# Fitting an antibody to the helical face of a RelE/StbE toxin

An arginine juts from a helix of the target, and the starting antibody rings it with aspartates. Beyond it lie lysines, a glutamine, glutamates and a hydrophobic patch. The target is a bacterial mRNA interferase toxin of the RelE/StbE family, part of a type II toxin-antitoxin system.

The toxin sequence: MMNIRFHKNFEKQYKKLKKREQKKVQERLELFLKNPFNSQLNNHSLKGRYTDYRSINITGDLRAIYKFISEEECIFVVVDSHSNLYS

The starting antibody Fv: VH: EVQLVESGGGLVQPGRSLRLSCTASGFTSLAQIMDWVRQAPGKGLEWVAEIKALISLIHTEYAESVKGRFTISRDDSKSIVYLQMNSLRTEDTALYYCTRQELYSGVDDTHSGMDVWGKGTTVTVSS VL: DIQMTQSPSSVSASVGDRVTITCRASQSVDDDLNWYQQKPGKAPKLLIYKASSLQSGVPSRFSGSGSGTDFTLTISSLQPEDFASYFCQQDYSKVLTFGGGTKVEME

Predicted structure:
């Protein structure tokens, strides 16, 4: 089973989300635990300042960014809109 | 198959404390959203408190009428949700329900609703 | 807190009648609105989530509509088992609130 940890930045951003978005994060992380590469997640590697990180889709605009600490452990560091991530 | 059973209610004097327990059974995964809802005799429903878990992240929320006096908590190893009620007042007299919110996934969003309710446990605060 | 105002507070109706209950929020709750049924001496039962989606096992004579601030629960043809109280509840805010309830009783 994949172990998930949360960076304090993720926690702060998650707290600011609308309630409906928080529920979607819950749903998507449960899906991630079952199969991180489920096609609905669009799990993919990132480049640039997020080199070594990966992204999953939460909503059409909202993304969660994480990286592997080990083969069985990952840390989620950001949850934010696609537009904020590019700006 | 999924059941919630409340316990810990009783008759107490104002200013005293009670701890309610809600035992969950039949769950295949951890319930992520659990609530307490109360109903005074002959009155409507009043939301009291909610506890949400996102893996290791725990968030609680309270109705203004109970904030600072009541504490909701959970013990996942025992499948129990608690409501610690301190400084009880006569207006806290009610039947207390434990509820579970189911998540209803859409393409773009996720909604929820209280799809499982216990039968409630009665709290009477009277001098 | 978001106040939920239900009307009417009670309605007298006969089997076969169409019954309409309204719920108004003090600010927009989008479609984060649920409806519950409560029979005397029983726990509430979820009828409708997301303003208009029927919970599993709920008869199709129940329907919900609305978004934003104005919502309606309709029972198209009242059955004997539908005499009960009905509550709306918003789930938009982190602080949840219920409407005051509507009692549907036999005429």
């Amino acid at each position: 089973m994949m172990n998930i940890r949360f960076h304090k930045n993720f926690e702060k951003q998650y707290k600011k989300l609308k309630k409906r978005e928080q529920k979607k994060v819950q749903e998507r992380l449960e899906l991630f635990l079952k199969n991180p590469f489920n096609s609905q997640l669009n799990n993919h590697s990132l480049k640039g300042r997020y080199t070594d990180y990966r992204s999953i889709n939460i909503t059409g605009d909202l993304r969660a960014i994480y990286k592997f600490i080990s083969e069985e452990e990952c840390i989620f560091v950001v949850v934010d809109s696609h537009s904020n991530l590019y700006s | 198959e999924v059941q919630l059973v409340e316990s810990g209610g009783g008759l107490v004097q104002p200013g005293r404390s009670l701890r309610l327990s809600c035992t969950a059974s039949g769950f295949t995964s951890l319930a992520q959203i659990m609530d307490w809802v109360r109903q005074a005799p002959g009155k409507g429903l009043e939301w009291v408190a909610e506890i949400k878990a996102l893996i290791s992240l725990i968030h609680t929320e309270y109705a203004e009428s109970v904030k600072g006096r009541f504490t909701i908590s959970r013990d996942d190893s025992k499948s129990i949700v608690y409501l610690q009620m301190n400084s009880l007042r006569t207006e806290d007299t009610a039947l207390y329900y434990c509820t579970r919110q189911e998540l209803y996934s859409g393409v773009d969003d996720t909604h929820s609703g209280m799809d499982v309710w216990g039968k409630g446990t009665t709290v009477t605060v009277s001098s | 807190d978001i106040q939920m105002t239900q009307s009417p507070s009670s309605v007298s109706a006969s089997v076969g009648d169409r019954v309409t209950i309204t719920c108004r929020a003090s600010q927009s709750v989008d479609d984060d609105l649920n409806w519950y049924q409560q029979k005397p001496g029983k726990a509430p039962k979820l009828l409708i989530y997301k303003a208009s989606s029927l919970q599993s096992g709920v008869p199709s004579r129940f329907s919900g509509s609305g978004s934003g601030t104005d919502f309606t629960l309709t029972i198209s043809s009242l059955q004997p088992e539908d005499f009960a109280s009905y509550f709306c509840q918003q789930d938009y805010s982190k602080v949840l609130t219920f409407g005051g309830g509507t009692k549907v009783e036999m005429e």

All structures and binding outcomes here come from computation, and none has been measured. Numbering runs sequentially along each chain. Antibody residues are marked heavy or light, and the rest belong to the toxin. Each mutant is compared with the parent sequence, the best design so far.

## Around Gln26 and Glu27

What happens when heavy Leu103, which rests against Lys23, changes to Tyr? The mutant is predicted to bind more weakly and is dropped. Tyrosine keeps the Lys23 contact and adds packing and a hydrogen bond with Gln26, so the contacts do not explain the loss.

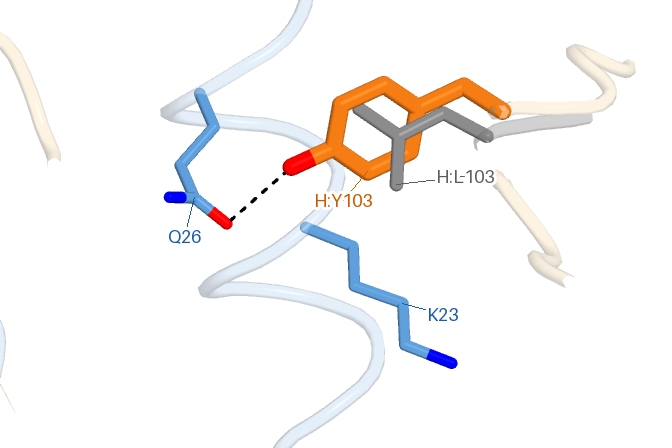
Heavy Leu103 to Tyr, with the old side chain gray, the new one orange, and the toxin's Lys23 and Gln26 blue. In every panel, a dashed line is a polar contact in that particular model; the text counts only contacts that most of the models share.

What about heavy Lys52 to Ile, where the lysine hydrogen-bonds to Gln22? This substitution is predicted to be helpful and joins the parent sequence. Isoleucine trades that bond for packing against Gln26, while heavy Leu30 reaches Leu33. A compact nonpolar side chain probably suits this spot better than a positive charge facing a lysine-rich surface.

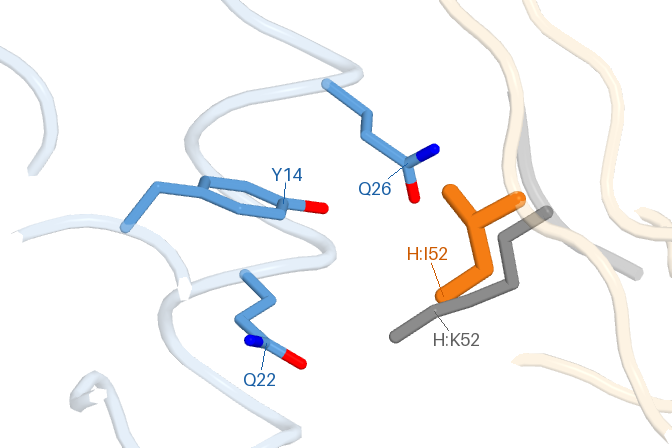
Heavy Lys52 to Ile, with Tyr14, Gln22 and Gln26.

How do heavy Tyr104 to Phe, heavy Ser105 to Arg and light Asp30 to Arg fare together? The tyrosine has no lasting contact, the serine hydrogen-bonds to Glu27, and the aspartate pairs with Arg20. The mutant is predicted to bind more tightly, and all three substitutions carry forward.

Heavy Arg105 forms a salt bridge with Glu27 and a hydrogen bond with Gln40, and heavy Gln32 engages Gln26. Heavy Phe104 stays out of contact, while light Arg30 lies against Arg20 despite their like charges. The new polar bonds may outweigh that repulsion, though this mutant cannot apportion credit.

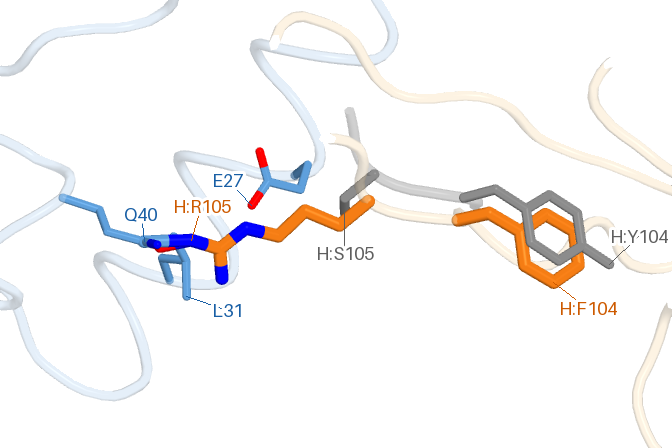
Heavy Ser105 to Arg and heavy Tyr104 to Phe, with Glu27, Leu31 and Gln40.

## From the hydrophobic patch to Arg20

Heavy Ile55 grazes Ile4 and Phe6, light Asp32 pairs with Arg20, and light Leu96 brushes Lys19. What if they become Phe, Tyr and Phe, respectively? The combination is predicted to be very harmful and is discarded. No reliable bound arrangement emerges, so crowding by the rings and loss of the salt bridge are only possible explanations.

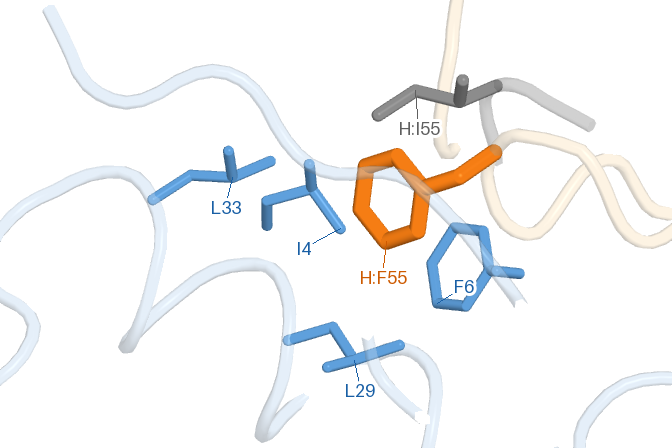
Heavy Ile55 to Phe, with the mutant overlaid on the parent's pose beside Ile4, Phe6, Leu29 and Leu33.

What follows from heavy Ile52 to Lys, heavy Arg105 to Ser and light Arg30 to Asp? The isoleucine contacts Gln26, the heavy arginine Glu27 and Gln40, and the light arginine Arg20. This mutant is predicted to bind far more weakly, so the parent sequence stands. The original bonds to Gln22, Glu27 and Arg20 return, but heavy Gln32 lets go of Gln26. Restoring an attractive charge pair apparently cannot make up for what is lost.

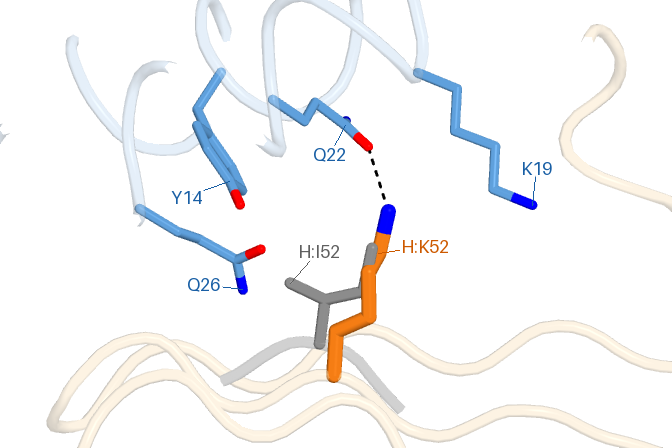
Heavy Ile52 to Lys, with Tyr14, Lys19, Gln22 and Gln26.

Heavy Gln32 hydrogen-bonds to Gln26, while heavy Glu50 and heavy Asp109 form salt bridges with Lys19 and Arg20. How does changing them to Tyr, Ile and Tyr, respectively, turn out? It is predicted to be strongly harmful, and none is kept. The antibody cannot be placed with confidence, plausibly because these basic toxin residues lose acidic partners.

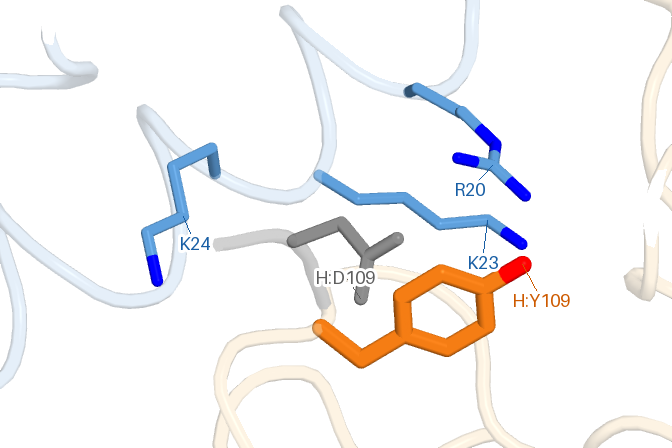
Heavy Asp109 to Tyr, with the mutant overlaid on the parent's pose beside Arg20, Lys23 and Lys24.

## The stretch from Tyr14 to Glu27

What if heavy Ile52 to Lys and heavy Arg105 to Ser come with heavy Val107 to Pro and heavy Gly113 to Ala? The first two residues hold Gln26, Glu27 and Gln40, the valine skims Lys24, and the glycine has no regular partner. The mutant is predicted to bind more weakly and is set aside. Lysine returns to Gln22, serine scarcely reaches Glu27, and neither proline nor alanine engages the toxin. Undoing the isoleucine substitution probably contributes.

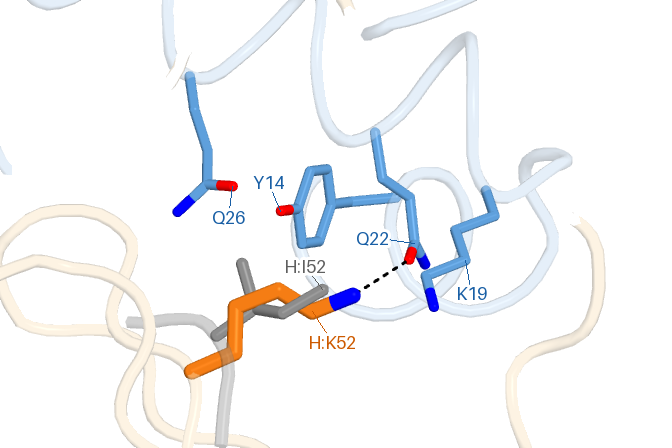
Heavy Ile52 to Lys in this mutant, with Tyr14, Lys19, Gln22 and Gln26.

How about heavy Ala53 to Gly, heavy Ile58 to Val, heavy Arg105 to Ser and light Lys94 to Asn? The alanine and isoleucine lightly touch Gln26 and Lys15, and the arginine holds Glu27 and Gln40. The lysine bonds to the backbone of Lys15 and Leu17 and lies along Lys18 and Lys19.

The set is predicted to be very harmful and goes no further. Glycine still grazes Gln26 and serine bonds to Glu27, but valine loses contact and asparagine only brushes Lys19. Asparagine may be too short to reach the toxin backbone, although its effect is not isolated.

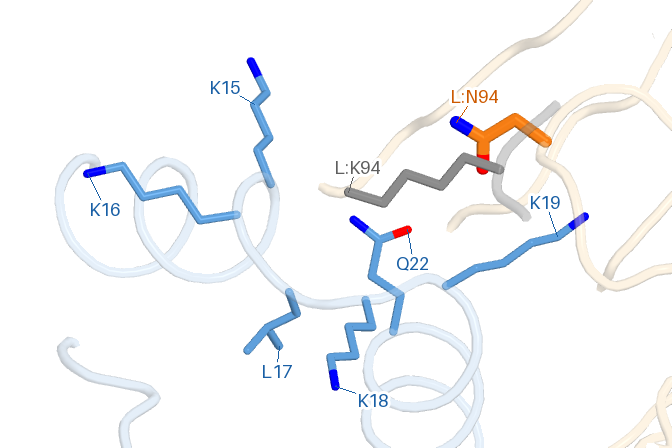
Light Lys94 to Asn, with Lys15 through Lys19 and Gln22.

What comes of heavy Ile33 to Thr, heavy Val107 to Ser, heavy Asp108 to Asn and light Gln55 to His? The valine and aspartate skim Lys24, and the others have no persistent contact. This mutant is predicted to bind more tightly and becomes the parent sequence.

Heavy Thr33 hydrogen-bonds to Gln26 as heavy Gln32 releases it, and heavy Leu54 settles against Tyr14 and Gln26. The other new residues make little or no contact. A small hydroxyl side chain suits a glutamine amide, making threonine a plausible but unproven source of the gain.

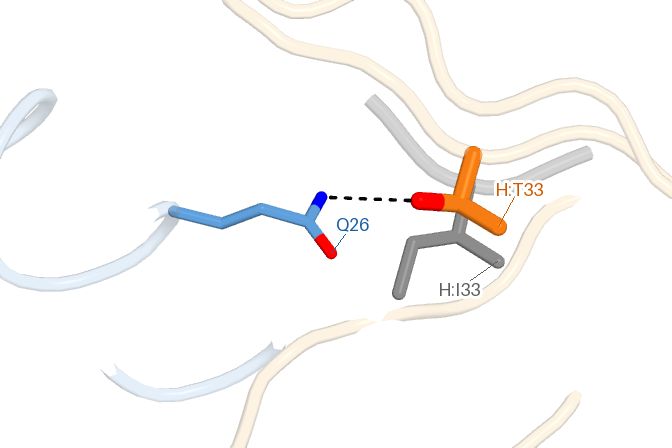
Heavy Ile33 to Thr, with Gln26.

Heavy Glu50 pairs with Lys19, heavy Ile52 rests on Gln26, heavy Ser56 grazes Phe6, and heavy Ser112 hydrogen-bonds to Lys23. What if they become Trp, Gln, Trp and Gln, in that order? The result is predicted to bind much more weakly and is rejected.

Heavy Gln52 bonds to Tyr14 and Gln26, and heavy Trp56 to the Ile4 backbone. However, heavy Trp50 cannot form the salt bridge, and heavy Gln112 touches Lys23 without a hydrogen bond. Those losses and the added bulk may outweigh the new bonds.

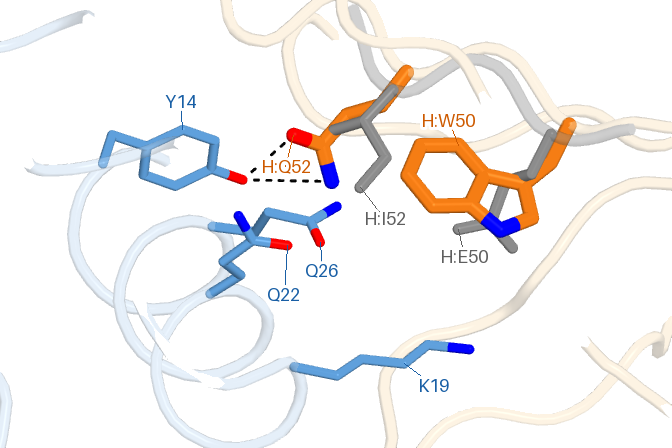
Heavy Ile52 to Gln and heavy Glu50 to Trp, with Tyr14, Lys19, Gln22 and Gln26.

## The loops facing Glu27 and Phe6

What does heavy Arg105 to Ser do alone, given the arginine's bonds to Glu27 and Gln40? It is predicted to be harmless but no improvement, so arginine stays. Serine still sits against Glu27, suggesting that the salt bridge is dispensable here and that earlier losses involving this substitution may owe more to its companions.

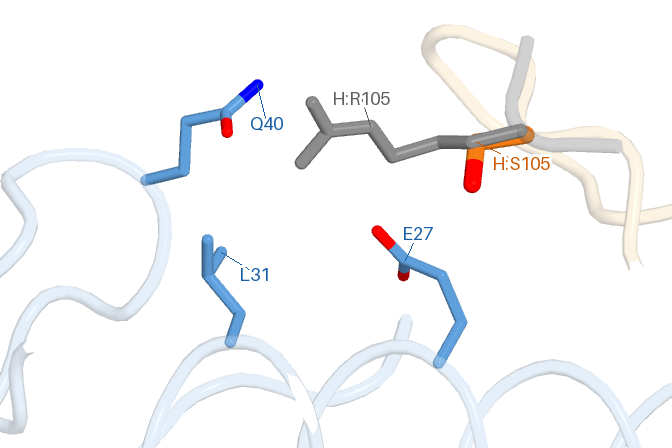
Heavy Arg105 to Ser, with Glu27, Leu31 and Gln40.

Heavy Leu57 nestles among Phe6, Phe10, Glu11 and Tyr14, so how does a change to Asn fare? The mutant is predicted to bind more weakly, and leucine remains. Asparagine makes no lasting contact, probably because its polar amide is a poor match for aromatic rings.

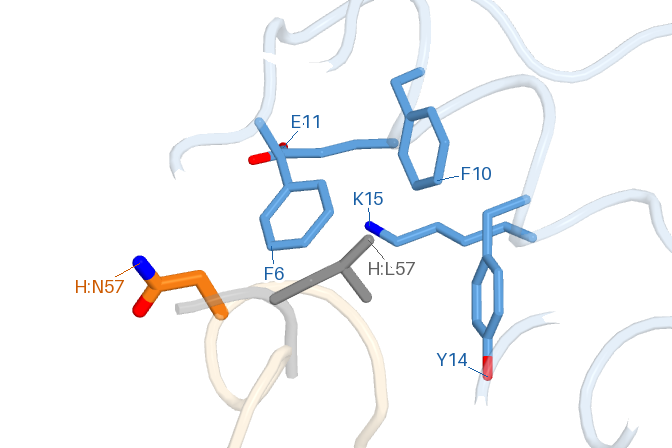
Heavy Leu57 to Asn, with Phe6, Phe10, Glu11, Tyr14 and Lys15.

What of heavy Ala31 to Arg, heavy Ile55 to Leu, heavy His59 to Tyr and heavy Arg105 to Tyr? The alanine brushes Glu30, and the isoleucine covers Ile4, Phe6 and Leu33. The histidine lies on Tyr14 and Lys15, and the arginine holds Glu27 and Gln40.

Together they are predicted to be harmful and are not retained. Heavy Arg31 pairs with Glu30, heavy Leu55 keeps the same neighbors, and heavy Tyr59 adds Gln22. Heavy Tyr105 rests on Glu27 and bonds to Glu30. These contacts offer no clear cause, though heavy Leu57 loses Phe10 and heavy Ile58 loses its backbone bond to Lys15.

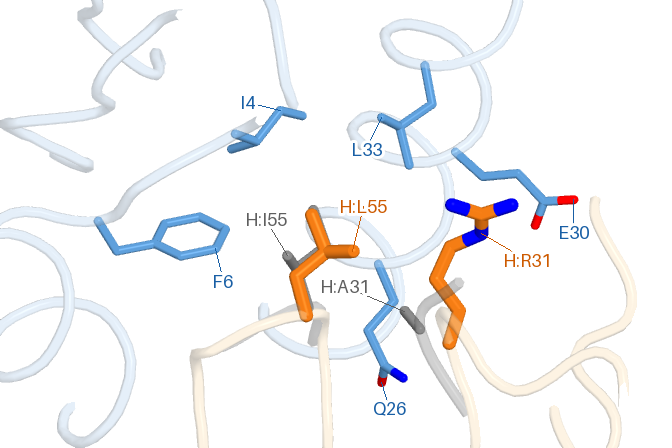
Heavy Ile55 to Leu and heavy Ala31 to Arg, with Ile4, Phe6, Gln26, Glu30 and Leu33.

What is the effect of heavy Ser56 to Gly, where serine only just reaches Phe6? The substitution is predicted to be harmful, so serine is kept. Glycine has no stable contact, and the backbone bond from heavy Ile58 to Lys15 disappears. Extra flexibility may unsettle the loop.

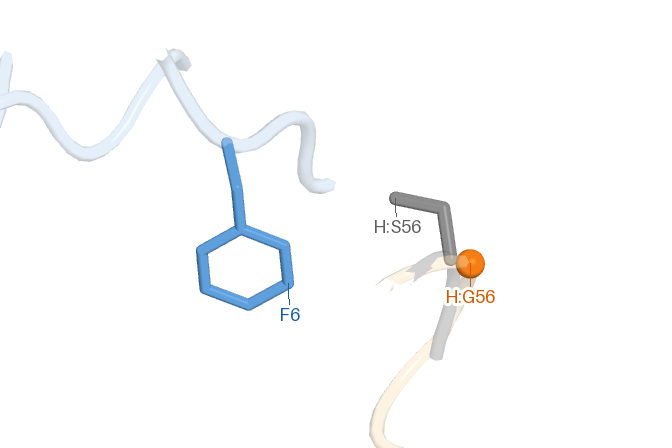
Heavy Ser56 to Gly, with Phe6.

And heavy Arg105 to Ala, replacing the partner of Glu27 and Gln40? This mutant is predicted to bind far more weakly, leaving the parent sequence unchanged. Alanine makes no sustained contact, heavy Phe104 moves onto Glu27 and Glu30, and heavy Asp109 loses its salt bridge to Arg20. Since serine is tolerated, a polar side chain touching Glu27 may matter more than charge in positioning this loop.

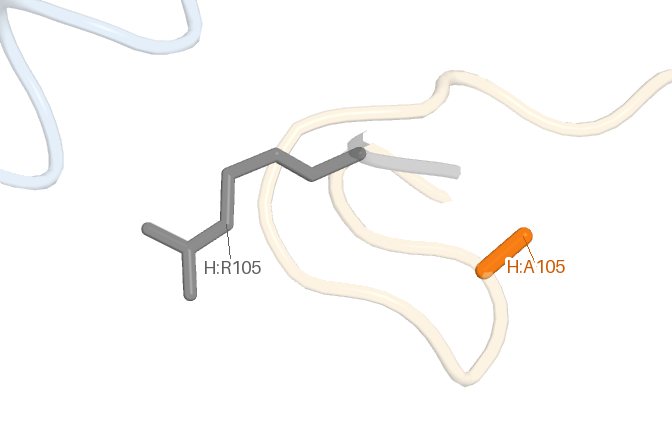
Heavy Arg105 to Ala, with the parent overlaid on the mutant's pose and no toxin residue near enough to draw.

## The whole interface

The best design overall is predicted to bind far more tightly than the start. Its heavy chain carries Ile33 to Thr, Lys52 to Ile, Tyr104 to Phe, Ser105 to Arg, Val107 to Ser and Asp108 to Asn. Its light chain carries Asp30 to Arg and Gln55 to His.

Its sequence: VH: EVQLVESGGGLVQPGRSLRLSCTASGFTSLAQTMDWVRQAPGKGLEWVAEIIALISLIHTEYAESVKGRFTISRDDSKSIVYLQMNSLRTEDTALYYCTRQELFRGSNDTHSGMDVWGKGTTVTVSS VL: DIQMTQSPSSVSASVGDRVTITCRASQSVRDDLNWYQQKPGKAPKLLIYKASSLHSGVPSRFSGSGSGTDFTLTISSLQPEDFASYFCQQDYSKVLTFGGGTKVEME

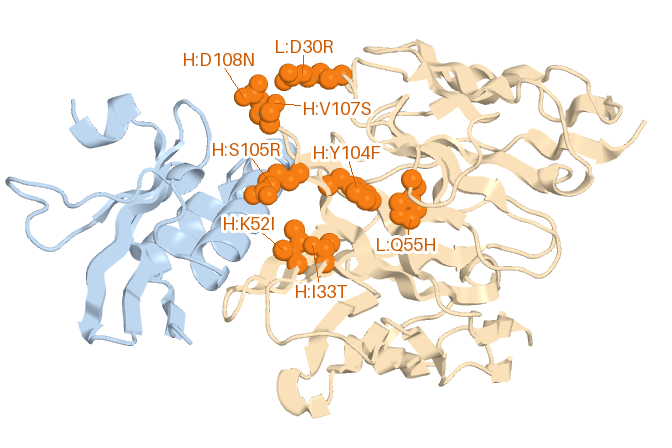
The final complex, with the toxin pale blue, the antibody pale orange, and side chains that differ from the start as orange spheres.

The predictions favor aliphatic side chains at heavy 54, 55 and 57 over the patch around Phe6 and Tyr14. At Gln26 they favor nonpolar packing from heavy Ile52, probably helped by a hydrogen bond from heavy Thr33. Facing Glu27, heavy 105 does about equally well as Arg or Ser.

The favored design meets Lys19, Arg20 and Lys23 with acids at heavy 50 and 109 and light 31, 32 and 91, while light Lys94 reaches the toxin backbone. Those of these positions that were varied changed only in groups, so their individual worth is less certain.

The predictions argue against Lys at heavy 52, Gly at heavy 56, Asn at heavy 57, Tyr at heavy 103 and Ala at heavy 105, and against combinations that replace interface acids with bulky aromatic residues.